The target is a glutaredoxin family protein from Citricoccus, possibly a single domain of it.

Target sequence: MSDSSPDIMLLTRPECHLCAAARTTVARVCAEHGVAWREVSTTEEPALGERHSEEIPVLFIDGVQRDFWSIDADRLARLITAARTARQDPTP

Starting binder, a nanobody: DVQLQASGGGSVQAGGSLRLSCVASQNISDFISMGWYRQVPGSQRERVALINDVGSKYAGSVEGRFTISRDNAKNSIYLQMNNLKPEDSAVYYCRAPSYGGYWGQGTQVTVSS

The site combines a largely acidic helical stretch (E50, R51, S53, E54, E55) with a strand (Q65 to F68) and nearby loop residues, including W69 and S70. Numbering runs sequentially along each chain, without an antibody scheme. All structures and changes in binding are computed, and none is confirmed by measurement.

## Round 1: L50E

Claim: L50E improves on the starting binder. Agree or disagree?

Prediction: Disagree; it binds far worse. The binder's L50, in CDR2, rests against target E54, E55, F68 and W69. With glutamate there, no reliable pose emerges, probably because it replaces a hydrophobic contact with a negative charge beside two others.

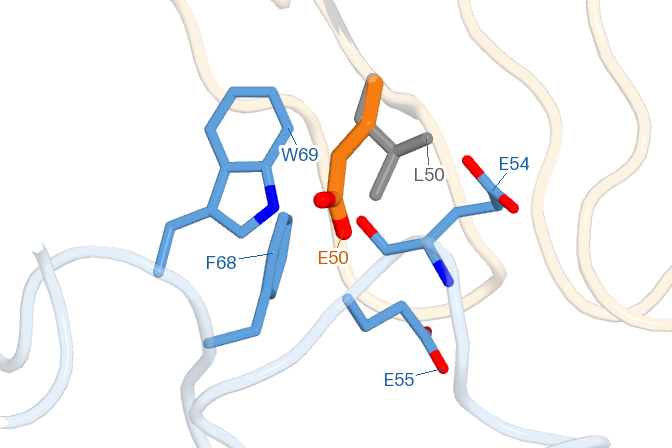
L50E overlaid on the earlier pose, with the old side chain gray, the new one orange and target E54, E55, F68 and W69 blue. Each close-up shows one of several predicted models, with close polar atoms joined by dashes; the text follows the consensus of the predictions, so the two can differ.

## Round 2: L50F/V54L

Does L50F/V54L bring about stronger binding than the starting design's?

Prediction: No, binding weakens, and the pose is uncertain. Both mutations enlarge hydrophobic CDR2 residues, including V54, which lies against target Q65 and F68. Crowding is plausible, but either could be responsible.

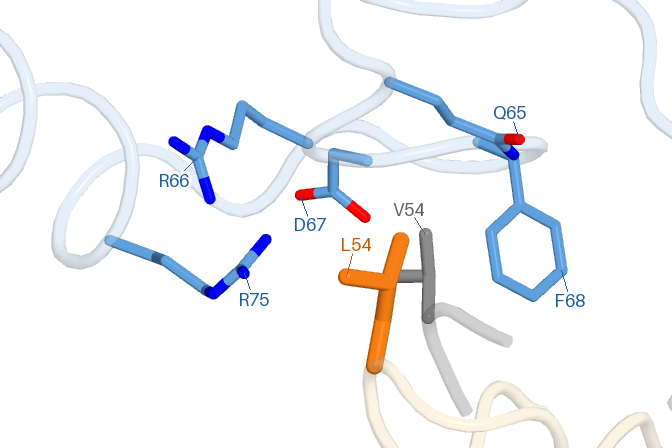
V54L with target Q65, R66, D67, F68 and R75.

## Round 3: Y58F

Does the Y58F variant bind more tightly than the starting design?

Prediction: No, about as tightly. Tyrosine and phenylalanine at this CDR2 position both merely graze target W69, so the hydroxyl seems dispensable.

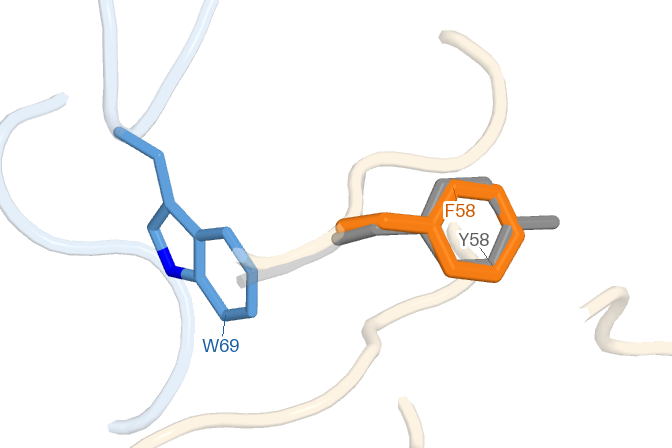
Y58F with target W69.

## Round 4: Y58I

Does Y58I leave the binder's affinity intact?

Prediction: Yes, it is essentially intact. Isoleucine makes no lasting contact with the target, suggesting that the ring's brush with W69 contributes little.

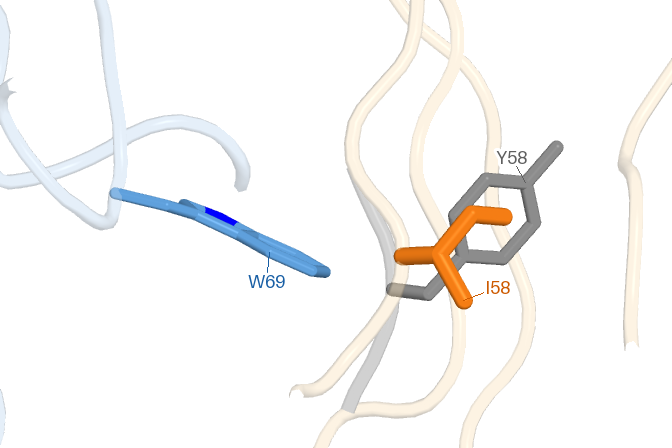
Y58I with target W69.

## Round 5: L50R/N52F

With L50R/N52F, does the binder become less sticky toward the target?

Prediction: Yes, much less sticky, with no dependable pose. The binder's N52, in CDR2, hydrogen-bonds to target E55 and leans on F68. Phenylalanine cannot make that bond, while arginine puts a long, charged chain in leucine's place. Their effects cannot be separated.

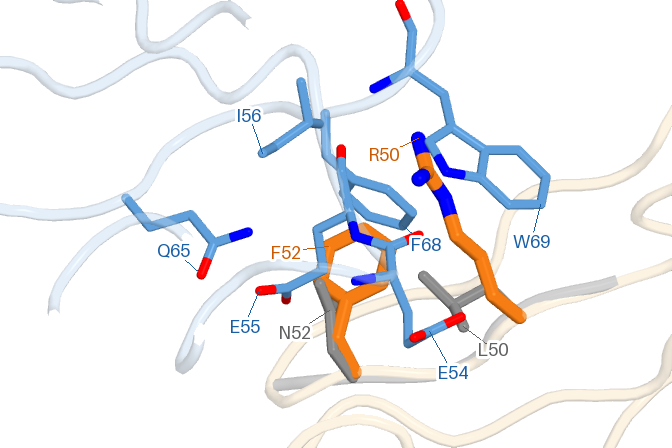
L50R/N52F overlaid on the earlier pose, near target E54, E55, F68 and W69.

## Round 6: N52Y

Claim: N52Y makes a better binder than the starting design. Agree or disagree?

Prediction: Disagree; it binds far worse and finds no convincing pose. Tyrosine is probably too long to reproduce asparagine's hydrogen bond to target E55 while fitting beside F68.

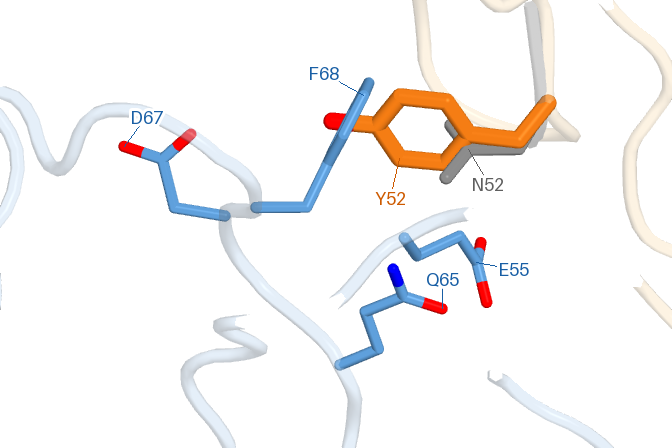
N52Y overlaid on the earlier pose, near target E55, Q65, D67 and F68.

## Round 7: S56D

Does S56D strengthen binding over the starting design?

Prediction: Yes, stronger binding results. Serine and aspartate at this CDR2 position both only skim target F68, and the binder's P97 loosens its contact with target E54, so the contacts do not explain the gain. S56D is carried forward.

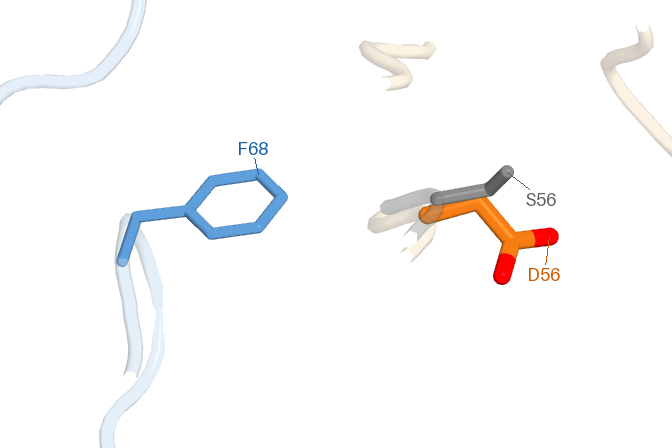
S56D with target F68.

## Round 8: P97Q

Does adding P97Q give tighter binding than the best design so far?

Prediction: Yes, tighter. Proline in CDR3 lightly touches target R51, S53 and E54; glutamine also reaches E50, just as lightly. The binder's I32 loses contact with target H52. A polar side chain may suit this charged helix, though no firm new contact accounts for the gain. P97Q is kept.

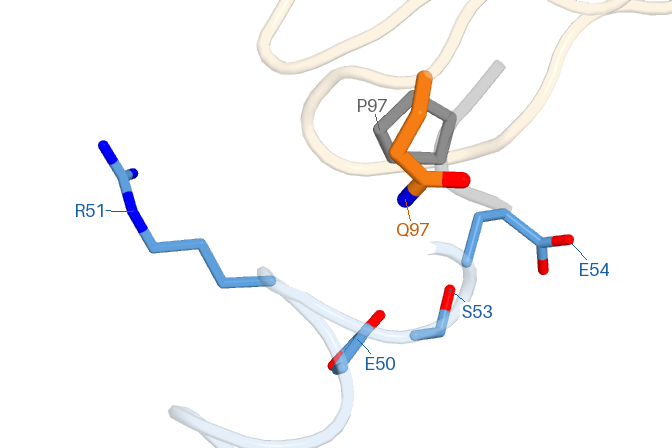
P97Q with target E50, R51, S53 and E54.

## Round 9: L50E/K57N

Does L50E/K57N preserve the affinity of the best design so far?

Prediction: No, affinity drops sharply, and the pose is unreliable. The binder's K57, in CDR2, forms a salt bridge with target D67, lies along F68 and W69, and hydrogen-bonds to the S70 backbone. Asparagine lacks its charge and reach, but L50E is already damaging alone.

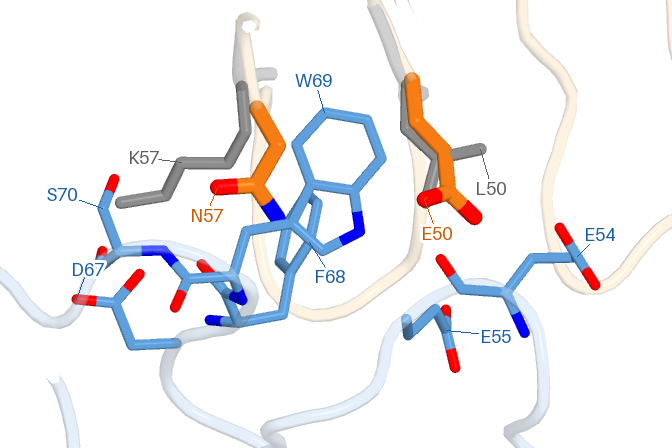
L50E/K57N overlaid on the earlier pose, near target E54, E55, D67, F68, W69 and S70.

## Round 10: K57I

With K57I, is the binder less sticky than the best design so far?

Prediction: Yes, far less, with no trustworthy pose. Isoleucine offers a hydrophobic surface but no charged tip for target D67, suggesting that packing alone cannot replace lysine.

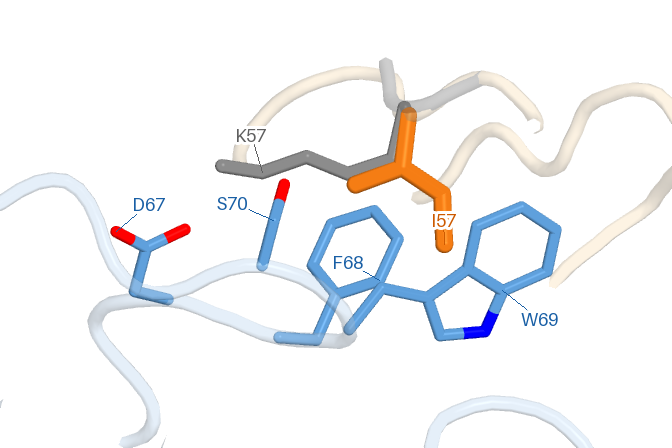
K57I overlaid on the earlier pose, near target D67, F68, W69 and S70.

## Round 11: V54W

Claim: V54W beats the best design so far. Agree or disagree?

Prediction: Disagree; it binds far worse. The binder's valine sits against target Q65, R66 and F68. Tryptophan adds contact with V64 and a hydrogen bond to the Q65 backbone, but leaves F68. A compact side chain that stays against that ring seems to matter more.

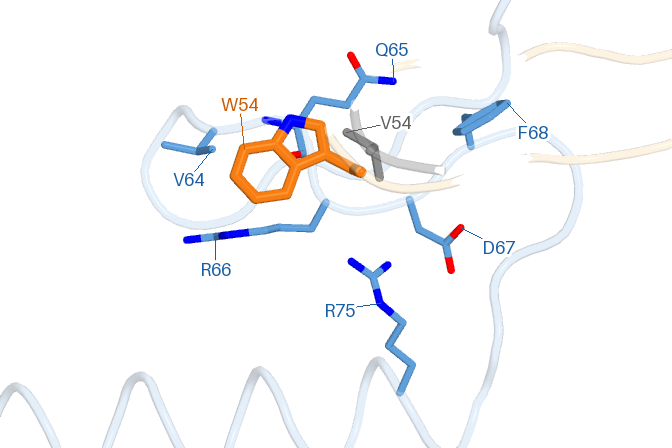
V54W with target V64, Q65, R66 and F68.

## Round 12: Q97R

Does Q97R bring stronger binding than the best design so far?

Prediction: No, binding weakens greatly. Arginine replaces glutamine's faint contacts with hydrogen bonds to the backbone of target E50 and R51, and presses against E54. However, binder I32, S33 and L50 lose their respective contacts with target R51, E55 and E54. Accommodating its broad tip may disturb the surrounding fit.

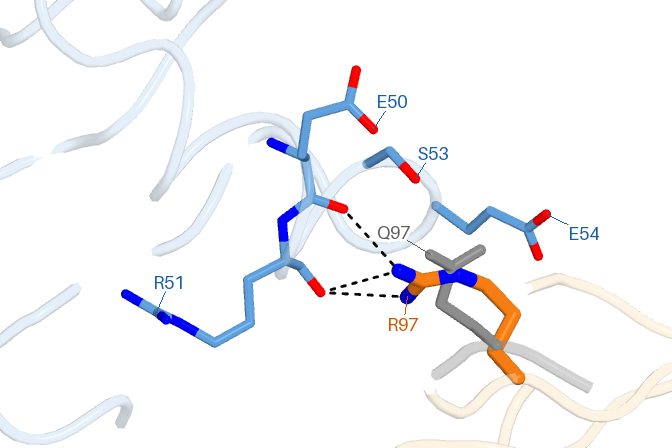
Q97R with target E50, R51, S53 and E54.

## Round 13: L50E/D56N

Does the L50E/D56N variant bind more tightly than the best design so far?

Prediction: No, far less tightly, and without a settled pose. Glutamate at binder position 50, facing target E54 and E55, could explain the whole loss. The effect of removing the binder's D56 charge stays unknown.

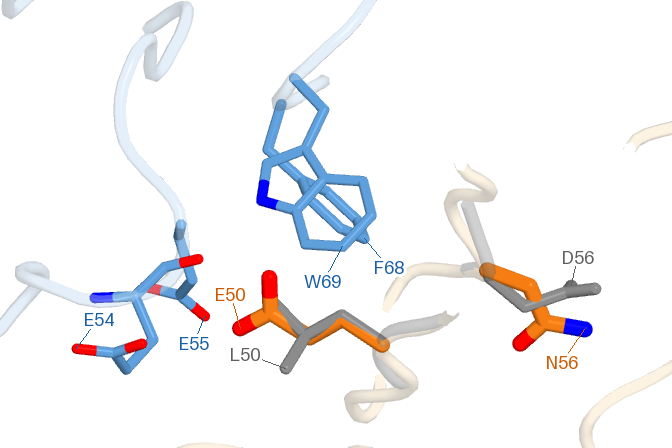
L50E/D56N overlaid on the earlier pose, near target E54, E55, F68 and W69.

## Round 14: S33Y

Does S33Y leave the affinity of the best design so far intact?

Prediction: No, it falls steeply. The binder's S33, in CDR1, tucks against target E55. Tyrosine also reaches E54, but binder R95 loses its salt bridge to that glutamate, and I32 leaves target R51. The ring probably crowds its neighbours.

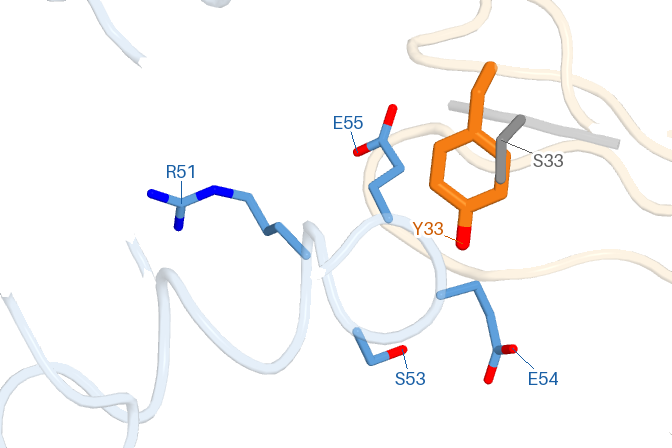
S33Y with target R51, S53, E54 and E55.

## Round 15: L50R/G55L

Does L50R/G55L make the best design so far less sticky?

Prediction: Yes, much less. Arginine keeps contact with target E54, F68 and W69, but loses E55 and forms no salt bridge. Leucine meets target D67 and F68, where the CDR2 glycine only grazed F68. Binder S33 gains a hydrogen bond to target E55, while V54 loses F68. Either mutation could be upsetting the fit.

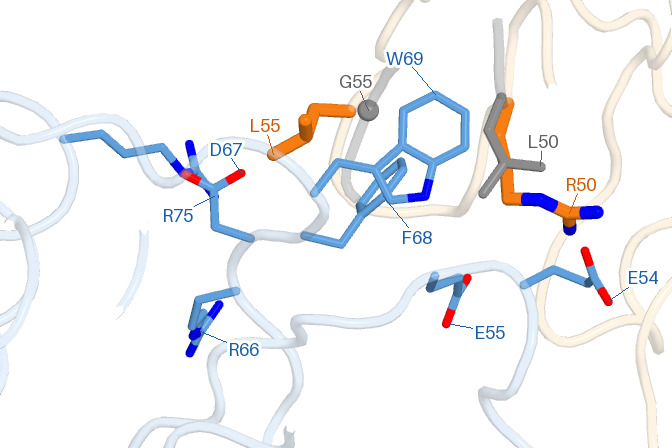
L50R/G55L with target E54, E55, D67, F68 and W69.

## Round 16: L50R/D56N

Claim: L50R/D56N improves on the best design so far. Agree or disagree?

Prediction: Disagree; it binds far worse, with no credible pose. The binder's D56 hardly meets the target, so losing leucine's fit against target F68 and W69 is the likelier cause, although L50R is never tested alone.

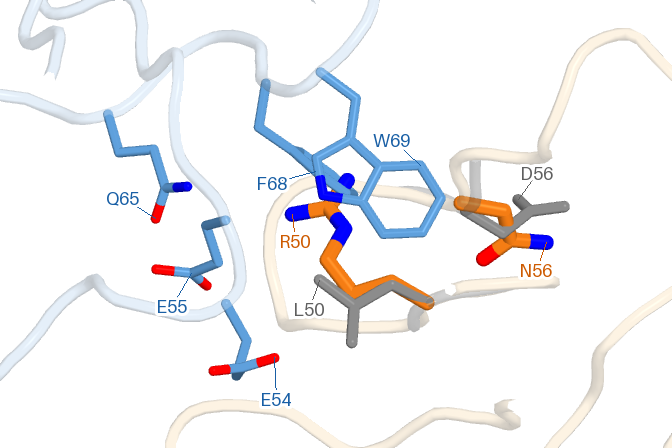
L50R/D56N overlaid on the earlier pose, near target E54, E55, F68 and W69.

## Round 17: Y58T/Q97K

Does Y58T/Q97K bring about stronger binding than the best design so far?

Prediction: Yes, much stronger. Threonine, like tyrosine, only brushes target W69. Lysine replaces glutamine's light contacts with a salt bridge to target E50, a hydrogen bond to its backbone and packing against E54. Unlike arginine, it does so with neighbouring contacts preserved. That suggests lysine drives the gain, though neither mutation is tested alone. Both are carried forward.

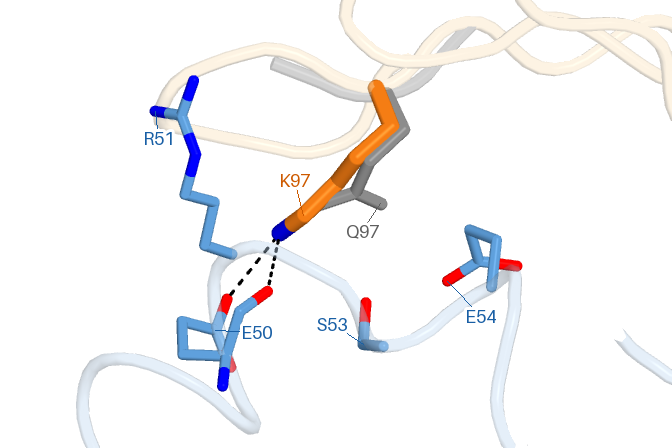
Q97K with target E50, R51, S53 and E54.

## Round 18: N52V

Does the N52V variant bind more tightly than the best design so far?

Prediction: No, far less tightly. Valine touches target E55 and F68 but cannot make asparagine's hydrogen bond to E55. Binder K57 gains a hydrogen bond to the target's F68 backbone, apparently too little to compensate.

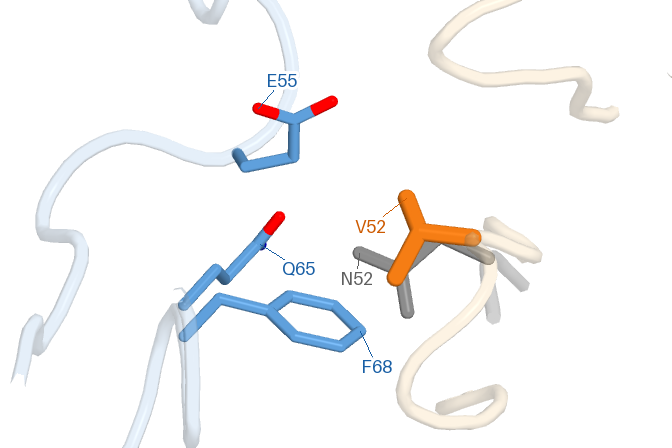
N52V with target E55, Q65 and F68.

## What the target wants

The best design overall carries S56D/Y58T/Q97K, with lysine replacing the original P97. It has a confident modelled interface and is predicted to bind far better than the start.

Final sequence: DVQLQASGGGSVQAGGSLRLSCVASQNISDFISMGWYRQVPGSQRERVALINDVGDKTAGSVEGRFTISRDNAKNSIYLQMNNLKPEDSAVYYCRAKSYGGYWGQGTQVTVSS

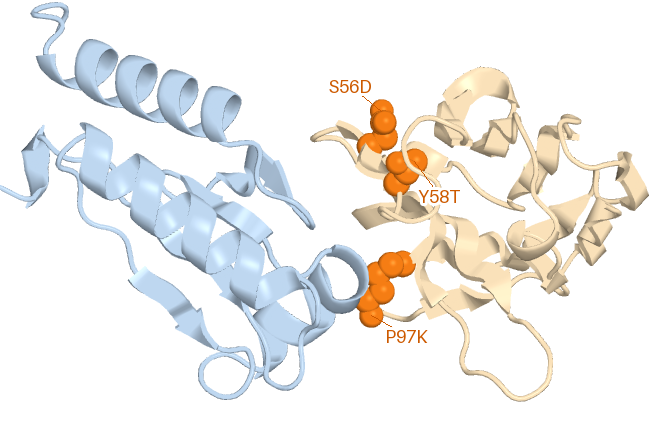
The final complex, with the target pale blue, the binder pale orange and side chains that differ from the start as orange spheres.

Around target F68 and W69, the predictions favor a close fit from the binder's CDR2: leucine at 50, a compact valine at 54, asparagine at 52 to hydrogen-bond with target E55, and lysine at 57 to pair with target D67.

Along the acidic helix, they favor well-placed positive charges, with binder R95 meeting target E54 and binder K97 meeting target E50, alongside a small residue at binder position 33. The binder's framework Y37 and R47 hydrogen-bond to target E54 and the I56 backbone, respectively, but neither is tested by mutation. At the binder's edge, aspartate is favored at 56 for unclear reasons, and 58 accepts varied side chains.

The predictions argue against charge at binder position 50, large rings at 33, 52 or 54, hydrophobic replacements for N52 or K57, and arginine at 97. New contacts seem to help little when they displace the ones already holding the interface together.